# Nanobody substitutions at the interface with a START-like domain protein

## The starting design

The starting design was a 121-residue nanobody (VHH) directed at a START-like domain-containing protein from Bacteroidales. All structures were predicted, and every effect on binding is a computational judgement of the modelled interface, not a measurement.

Target: MTKEKFHIEYDMRNTPVAMLWSYISTAYGLKEWFADNARQTGKEVVLDWNGVEQTVQIVAIRTDKFVRYHWAEENDKSYFELRISQSELTDGTMLTVTDFAEPDDVEEAKDLWNYQIETLQRILGCV

Starting nanobody: QVQLVESGGGLVQAGGSLRLSCAASGFTSDIVKIRWYRQAPGKEREWVAAINFALNRTYYADSVKGRFTISRDNAKNTVYLQMNSLKPEDTAVYYCNVELMPGLYVSEDYWGQGTQVTVSA

Folding the sequences together gives this model.
């Protein structure tokens, strides 16, 4: 089954870019909102939910711009990406999530991103 | 030890109802989501419904929307699939699946043995 690519854009308000970057690009940041725990060795990040570990690999990264993660056990070229941009009109900080899911899973995947990003927004004081 | 037991299957006439149960035991971590699948003879297993406890949301395949309802009994750590307005096309072995992660990427999941549902014309 071919996975469907989707995007979700989130308003991170006046969050400093460097602060948002630290939360999306490091194990220390990811364990605060994305996973229950995380540890990193090189380009591999081991994420933990409920004692179940999953490994993602950093496959592309540009400091303060974006980081792209691939689930190590997936045999395709799918990824998820966290991308920072700034609005020229407001100077506000935006976070764009790109992900892939089977068509039957896209609704749940978007709900999960909304839930996890709401946690990140609370931590950063933008809600 | 981890166990999943489906029950509540049987023979029912078209238009009737059944309530399937998935009883989970032996888990040391919180169950995050439960899904129902079904497999008819000679066909591939297909997804039917899901409940995600982290999101407090339910999801349904188009073929069962409005007829099936997934729910949870927290007191018994049991998930139910209420199946109404059953059709012969719903005839299958029904399986529950438990996942311990909130995401859609699964490295460890658990399956029951299945329960037969037969809907006569």
């Amino acid at each position: 089954m071919t996975k469907e690519k989707f995007h979700i854009e989130y308003d991170m308000r006046n969050t400093p870019v460097a602060m948002l970057w630290s939360y999306i690009s490091t194990a220390y940041g990811l364990k605060e909102w994305f996973a229950d725990n995380a540890r990193q060795t090189g380009k591999e990040v081991v994420l933990d939910w409920n004692g179940v570990e999953q490994t993602v690999q950093i496959v592309a990264i540009r400091t303060d711009k974006f980081v792209r993660y691939h689930w190590a056990e997936e045999n395709d070229k799918s990824y998820f990406e966290l991308r920072i941009s700034q609005s020229e009109l407001t100077d506000g900080t935006m976070l764009t999530v790109t992900d892939f899911a089977e068509p039957d899973d896209v609704e749940e995947a978007k709900d999960l991103w909304n839930y996890q990003i709401e946690t990140l927004q609370r931590i950063l004081g933008c809600v | 030890q981890v166990q999943l037991v489906e029950s509540g299957g049987g023979l029912v006439q078209a238009g009737g109802s059944l309530r399937l149960s998935c009883a989970a035991s032996g888990f040391t971590s919180d169950i995050v989501k439960i899904r129902w699948y079904r497999q008819a003879p000679g066909k591939e297993r297909e997804w039917v419904a899901a409940i995600n406890f982290a999101l407090n949301r339910t999801y349904y395949a188009d073929s069962v929307k409005g007829r099936f309802t997934i729910s949870r009994d927290n007191a018994k750590n049991t998930v139910y699939l209420q199946m109404n307005s059953l059709k012969p096309e719903d005839t299958a072995v029904y399986y529950c699946n438990v996942e311990l992660m909130p995401g859609l990427y699964v490295s460890e999941d658990y399956w029951g043995q299945g329960t037969q549902v037969t809907v006569s014309a």

Residues are numbered sequentially along each chain, not by an antibody scheme.

The binder's CDR2 lay along a largely acidic helical stretch of the target, from Glu107 to Tyr115. CDR3 reached across to strands bearing target Trp49, Val52 and Trp71, while CDR1 met target Asn50 and Glu108. Each mutant was built on the current lead, initially this design, and compared with it.

## CDR3 and the helix-facing side of CDR2

The first mutant changed Gly103 to Glu and Val106 to Leu in CDR3, where the original residues grazed target Leu112 and Gln54, respectively. The pair was predicted to be strongly affinity-reducing, and no reliable complex emerged. A new negative charge may suit this acidic surface poorly, although neither substitution was tested alone.

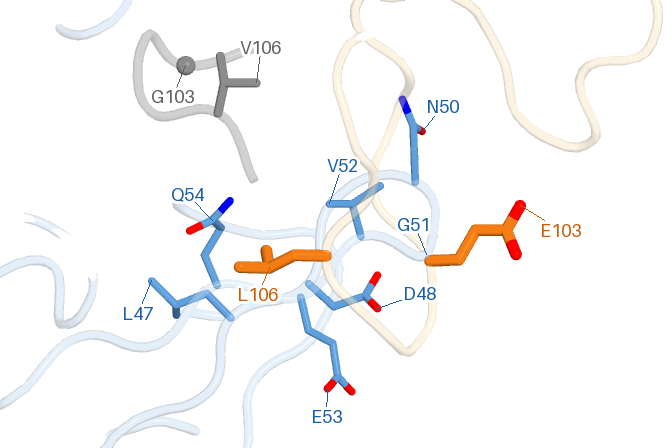
Binder Gly103 to Glu and Val106 to Leu near target Asn50, Val52 and Gln54, with old side chains gray, new ones orange and target residues blue. Dashes in these pictures mark polar contacts in a single prediction; the text goes by what most predictions agree on, which may be fewer bonds.

Binder Tyr59 to His was paired with Met101 to Tyr. Tyr59 lay against target Glu107, Glu108 and Asp111, hydrogen-bonding to the last, and Met101 rested on target Trp49, Val52 and Gln54. Introducing both lowered predicted binding sharply and left the placement uncertain. The shorter histidine may not reach Asp111, and a rigid ring may fit poorly where methionine could flex.

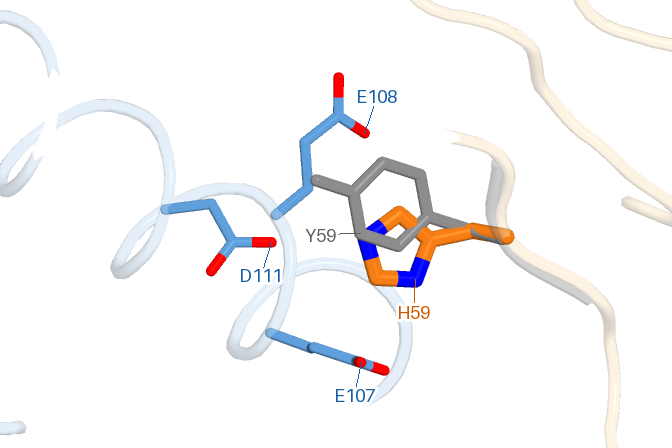
Binder Tyr59 to His beside target Glu107, Glu108 and Asp111.

Binder Tyr59 to Phe was combined with Tyr105 to Trp. Tyr59 held its helix contacts, while Tyr105 touched target Trp71 and Glu74 and hydrogen-bonded to Asp99 and the Phe100 backbone. Modelled binding moved downward. The nanobody shifted, Phe59 made no lasting contact, and Trp105 met target Phe34, Trp71 and Leu112. Binder Arg57 also lost its salt bridge to target Asp111. Removing the hydrogen-bonding hydroxyls plausibly loosened both sites.

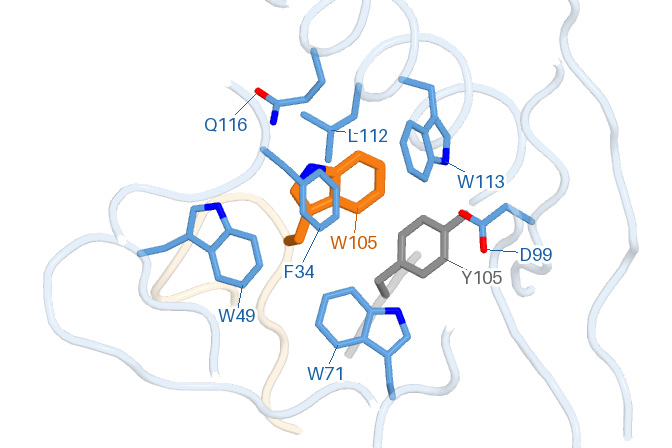
Binder Tyr105 to Trp among target Phe34, Trp49, Trp71, Asp99 and Leu112.

Leu55 to Asn altered a CDR2 residue nestled against target Asp111, Leu112 and Tyr115. The mutant was a far weaker predicted hit than the current lead, with no dependable binding mode. A polar amide probably cannot reproduce leucine's hydrophobic fit there.

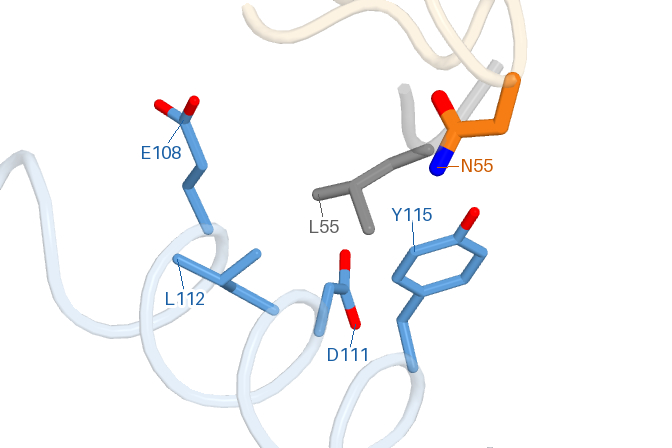
Binder Leu55 to Asn near target Asp111, Leu112 and Tyr115.

## The base of CDR3 and the site around binder position 55

Glu99 to Lys reversed the charge of a CDR3 residue that had no persistent target contact. It pushed predicted binding upward, and this mutant became the current lead. Lys99 made no steady contact either. Elsewhere, binder Val106 gained target Trp71, while Asp30 lost its backbone hydrogen bond to target Asn50 and Met101 left target Val52. These contacts do not explain the gain, though longer-range attraction to the acidic surface might.

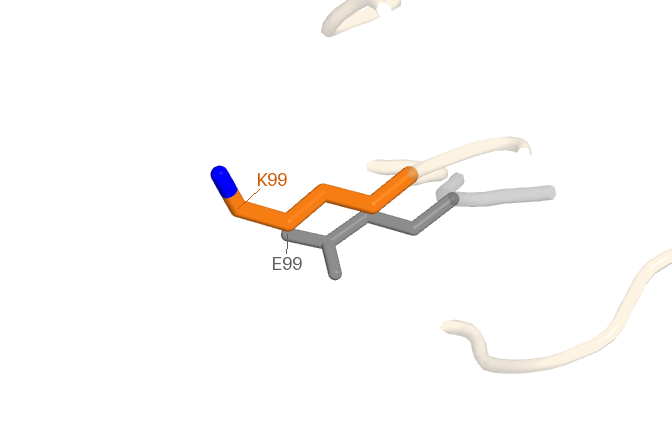
Binder Glu99 to Lys, with no target residue close enough to be drawn.

The next mutant combined binder Asn52 to Thr, Leu55 to Trp and Tyr105 to Glu. Asn52 hydrogen-bonded to target Glu108, Leu55 occupied its helix site, and Tyr105 now lay against target Trp49 and Trp71. The combination was computed to be strongly affinity-reducing and could not be placed reliably. A lost hydrogen bond, crowding at the helix or a charge beside the tryptophans could each have contributed.

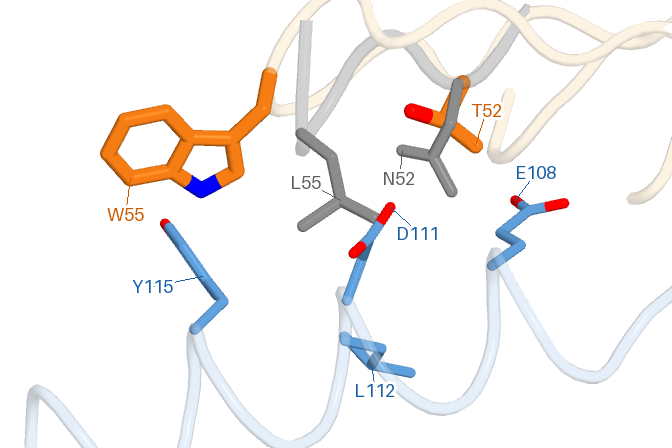
Binder Leu55 to Trp and Asn52 to Thr near target Glu108, Asp111, Leu112 and Tyr115.

Binder Leu55 to Asp placed a carboxylate where leucine had met target Asp111, Leu112 and Tyr115. Introducing it left predicted binding roughly intact, and the current lead was retained. Asp55 made no lasting contact, and the nanobody moved. Binder Lys33 gained a salt bridge and a hydrogen bond with target Asp104, while Arg57 lost its salt bridge and Tyr59 left target Glu107 and Glu108. The alternative pose may have compensated, so this did not show that aspartate suited the leucine site.

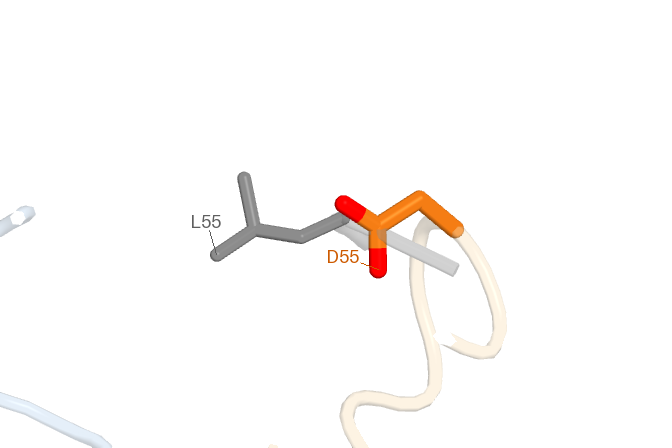
Binder Leu55 to Asp, with no target residue within drawing range.

Binder Leu55 to Val, Leu104 to Val and Tyr105 to Glu were introduced together. Both leucines touched target Leu112, and Tyr105 contacted target Trp49 and Trp71. Modelled binding moved far downward, without a credible complex. Shortening the leucines and replacing the ring with an acid probably removed too much hydrophobic surface.

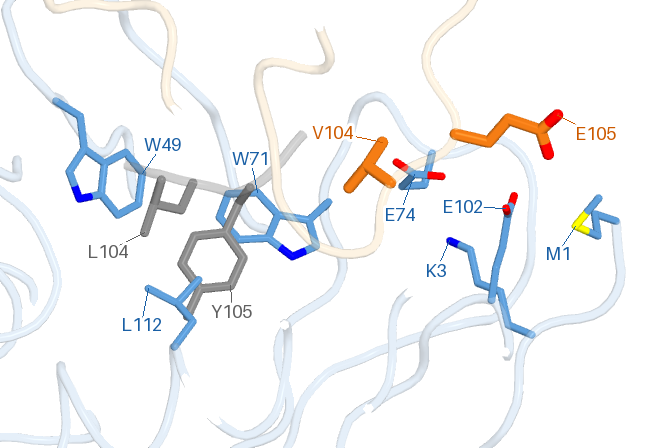
Binder Tyr105 to Glu and Leu104 to Val near target Trp49, Trp71, Glu74 and Leu112.

Binder Leu55 to Ser put a small polar residue in place of the leucine facing target Asp111, Leu112 and Tyr115. This was a weaker predicted hit than the current lead. Ser55 lost touch with the target, and the nanobody shifted as it had with aspartate, bringing Lys33 to target Asp104. Leucine thus appeared to stabilize the original pose, but the contacts do not explain why aspartate fared better than serine.

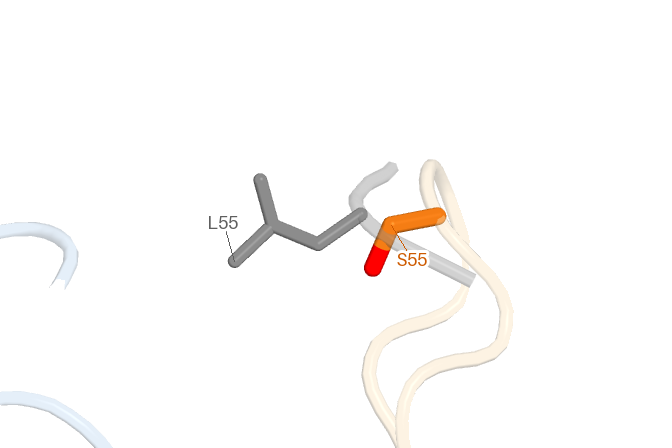
Binder Leu55 to Ser, with no target residue near enough to show.

## CDR1, the tryptophan patch and target Tyr115

Binder Lys33 to Arg was paired with Gly103 to Gln. Lys33 formed a salt bridge with target Glu108, and Gly103 only brushed target Leu112. Together they pushed predicted binding upward, and the mutant became the current lead. Arg33 merely grazed Glu108, whereas Gln103 lay against target Trp49 and Trp71 and hydrogen-bonded to Gln116. Glutamine may have filled the space beside glycine without the charge of the glutamate tried earlier, though its effect was not isolated.

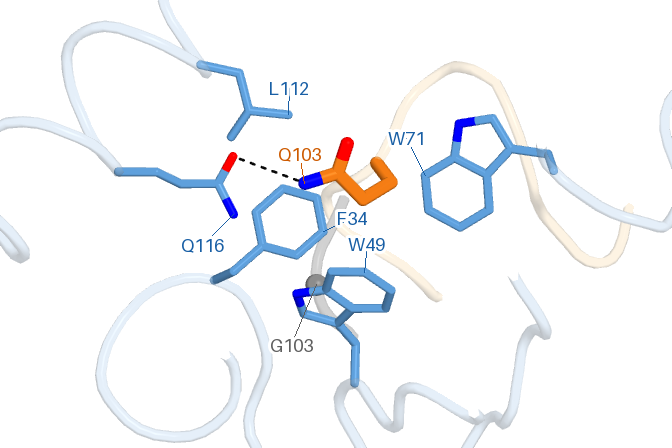
Binder Gly103 to Gln among target Trp49, Trp71, Leu112 and Gln116.

The following mutant reverted binder Arg33 to Lys and added Ala54 to Leu and Ser107 to Glu. The outgoing residues made only marginal contact with target Glu108, Tyr115 and Gln54, respectively. The set was predicted to be affinity-enhancing and was carried forward as the current lead. Leu54 now rested against Tyr115, while binder Lys33 and Glu107 remained peripheral. Better hydrophobic cover of the tyrosine ring is a plausible reason, but the credit belongs to the set.

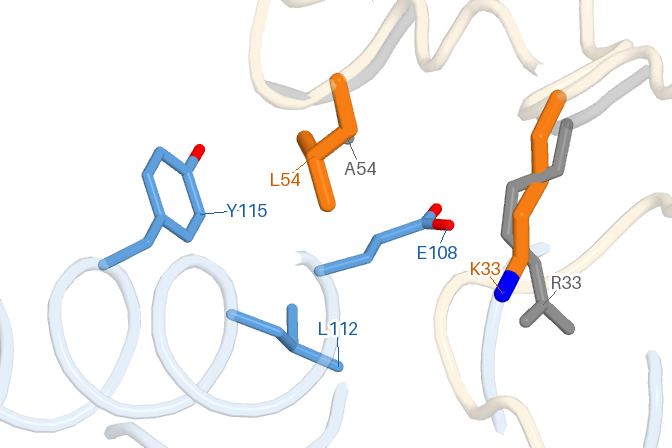
Binder Arg33 to Lys and Ala54 to Leu near target Glu108, Leu112 and Tyr115.

Ile31 to Tyr enlarged a CDR1 residue with no stable target contact. Introducing it left computed binding about unchanged, and it was not kept. Tyr31 hydrogen-bonded to target Asp36 and touched Trp49 and Asn50. However, binder Asp30 lost its backbone bond to target Asn50, which the current lead had regained, and Val106 left target Glu74. Gains and losses may have cancelled.

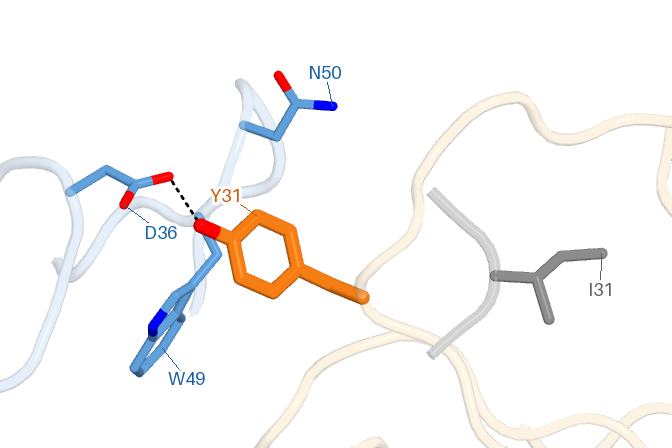
Binder Ile31 to Tyr beside target Asp36, Trp49 and Asn50.

## The acidic helix and the CDR3 proline

Binder Tyr59 to Trp was combined with binder Glu107 to Gln. Tyr59 lay along target Glu107, Glu108 and Asp111, and the binder's glutamate skimmed target Gln54. Modelled binding moved far downward. Trp59 touched the same residues but lacked the hydrogen bond to Asp111, while Gln107 stayed marginal. The missing bond is a likely contributor, although the second substitution cannot be excluded.

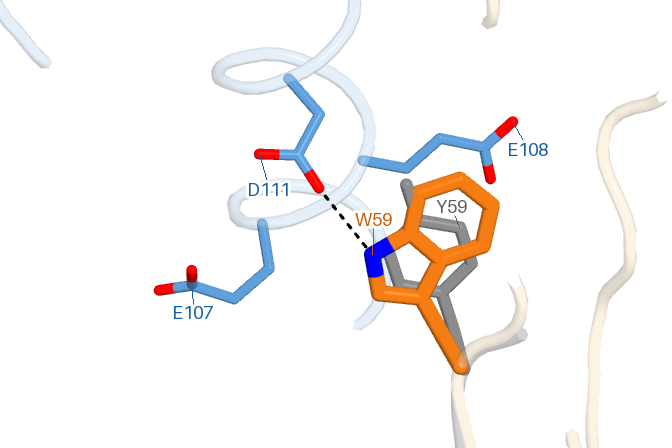
Binder Tyr59 to Trp against target Glu107, Glu108 and Asp111.

Binder Arg35 to Trp, Leu100 to Val and Glu107 to Asp came next. Arg35 formed a salt bridge with target Asp105, Leu100 touched target Val52 and bonded to Asn50 through its backbone, and Glu107 grazed target Gln54. The mutant was a much weaker predicted hit, with no trustworthy pose. Replacing a paired positive charge with a bulky neutral ring may have been costly, though the effects were not separated.

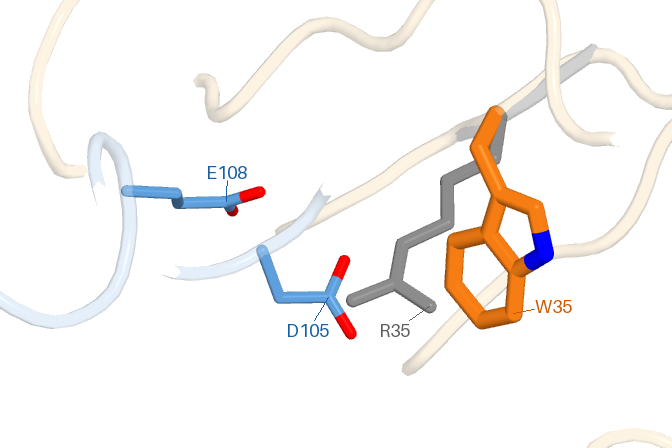
Binder Arg35 to Trp near target Asp105 and Glu108.

Binder Lys33 to Arg was tried again, with Pro102 to Thr. Lys33 just reached target Glu108, and Pro102 sat against target Trp49 and Leu112. The pair pushed predicted binding steeply downward. Arg33 gained a salt bridge to Glu108, but the pose shifted, Thr102 moved to target Asn50 and Val52, and binder Gln103 left Trp49. Because Arg33 had been part of an earlier lead, loss of the proline was the likelier cause.

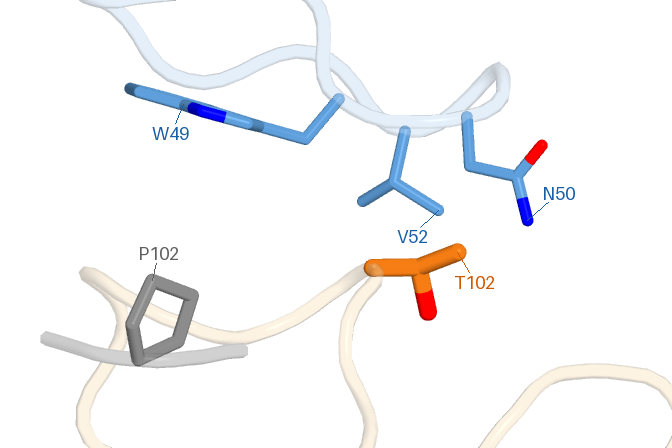
Binder Pro102 to Thr near target Trp49, Asn50 and Val52.

Binder Leu55 to Phe and Tyr59 to Phe altered neighbours of target Asp111, the leucine also touching Leu112 and Tyr115. The variant was predicted to be strongly affinity-reducing, and its placement was unresolved. Phe59 lacks the hydroxyl that bonded to Asp111, and Phe55 may be too bulky for its site.

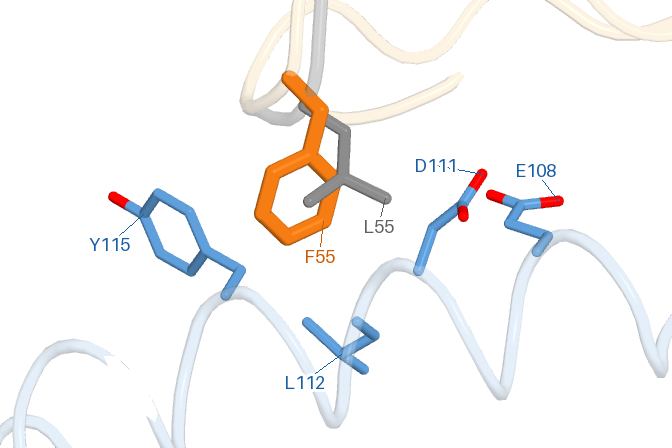
Binder Leu55 to Phe near target Asp111, Leu112 and Tyr115.

Binder Val32 to Pro was paired with Tyr59 to Trp. Val32 lightly touched target Asn50, and Tyr59 held its hydrogen bond to target Asp111. Introducing both lowered expected binding greatly, leaving no convincing complex. Proline may have distorted CDR1, compounding the loss of the tyrosine hydroxyl.

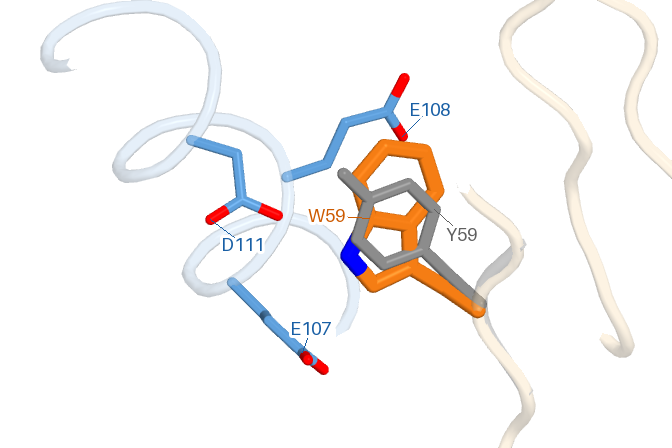
Binder Tyr59 to Trp beside target Glu107, Glu108 and Asp111.

Binder Pro102 to Thr was also tested alone, replacing the ring that contacted target Trp49 and Leu112. Modelled binding moved far downward. Thr102 kept Trp49 but not Leu112, and binder Leu104 traded target Asp105 and Glu108 for Leu112. This substitution was therefore sufficient for a large predicted loss, probably because proline both provides nonpolar contact and constrains CDR3.

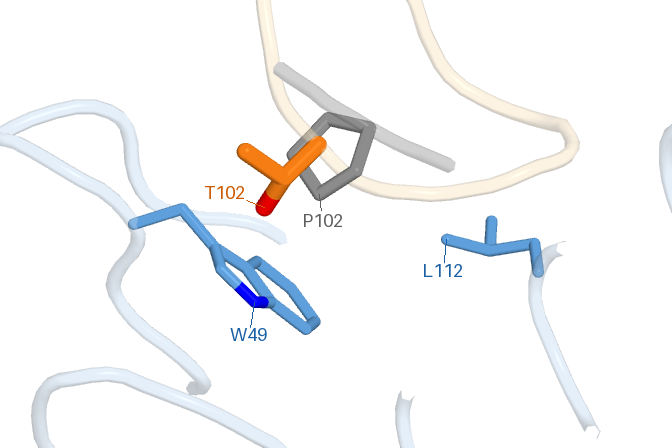
Binder Pro102 to Thr beside target Trp49 and Leu112.

## The resulting design

The best design carried Ala54 to Leu, Glu99 to Lys, Gly103 to Gln and Ser107 to Glu, with position 33 restored to lysine. Its interface was modelled with confidence, and it was predicted to bind far better than the starting design.

Final nanobody: QVQLVESGGGLVQAGGSLRLSCAASGFTSDIVKIRWYRQAPGKEREWVAAINFLLNRTYYADSVKGRFTISRDNAKNTVYLQMNSLKPEDTAVYYCNVKLMPQLYVEEDYWGQGTQVTVSA

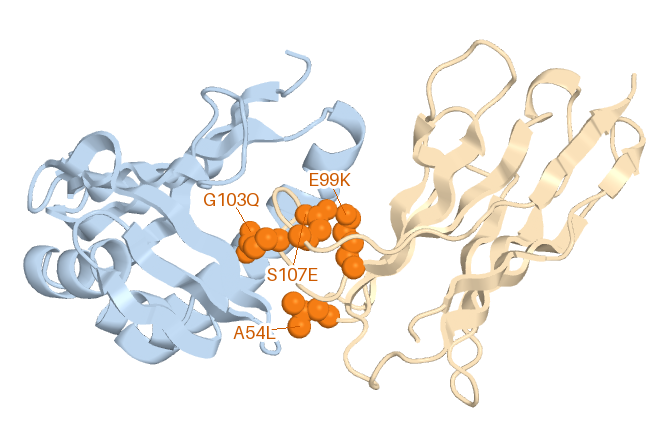
The final complex, with the target pale blue, the binder pale orange and side chains that differ from the start as orange spheres.

## What the target wants from a binder

Along the helix, the predictions favored binder Leu55 against target Leu112 and Tyr115, with Leu54 beside it. The nearby acids were matched by positive charges and hydrogen-bond donors: binder Arg35 with target Asp105, Asn52 with Glu108, and Arg57 and Tyr59 with Asp111. Every mutant that replaced Tyr59 fared worse, although each carried a second substitution.

At target Trp49 and Trp71, the predictions favored an uncharged CDR3 surface of Met101, Pro102, Gln103 and Tyr105, with binder Leu104 against the helix. Lysine was preferred to glutamate at binder position 99, despite making no steady contact.

The predictions argued against replacing Pro102 with threonine or Leu55 with a polar residue, since even the tolerated aspartate displaced the pose. Less certainly, because the evidence came from combined substitutions, they disfavored acids at binder positions 103 and 105, bulky rings at 55 and the loss of Arg35.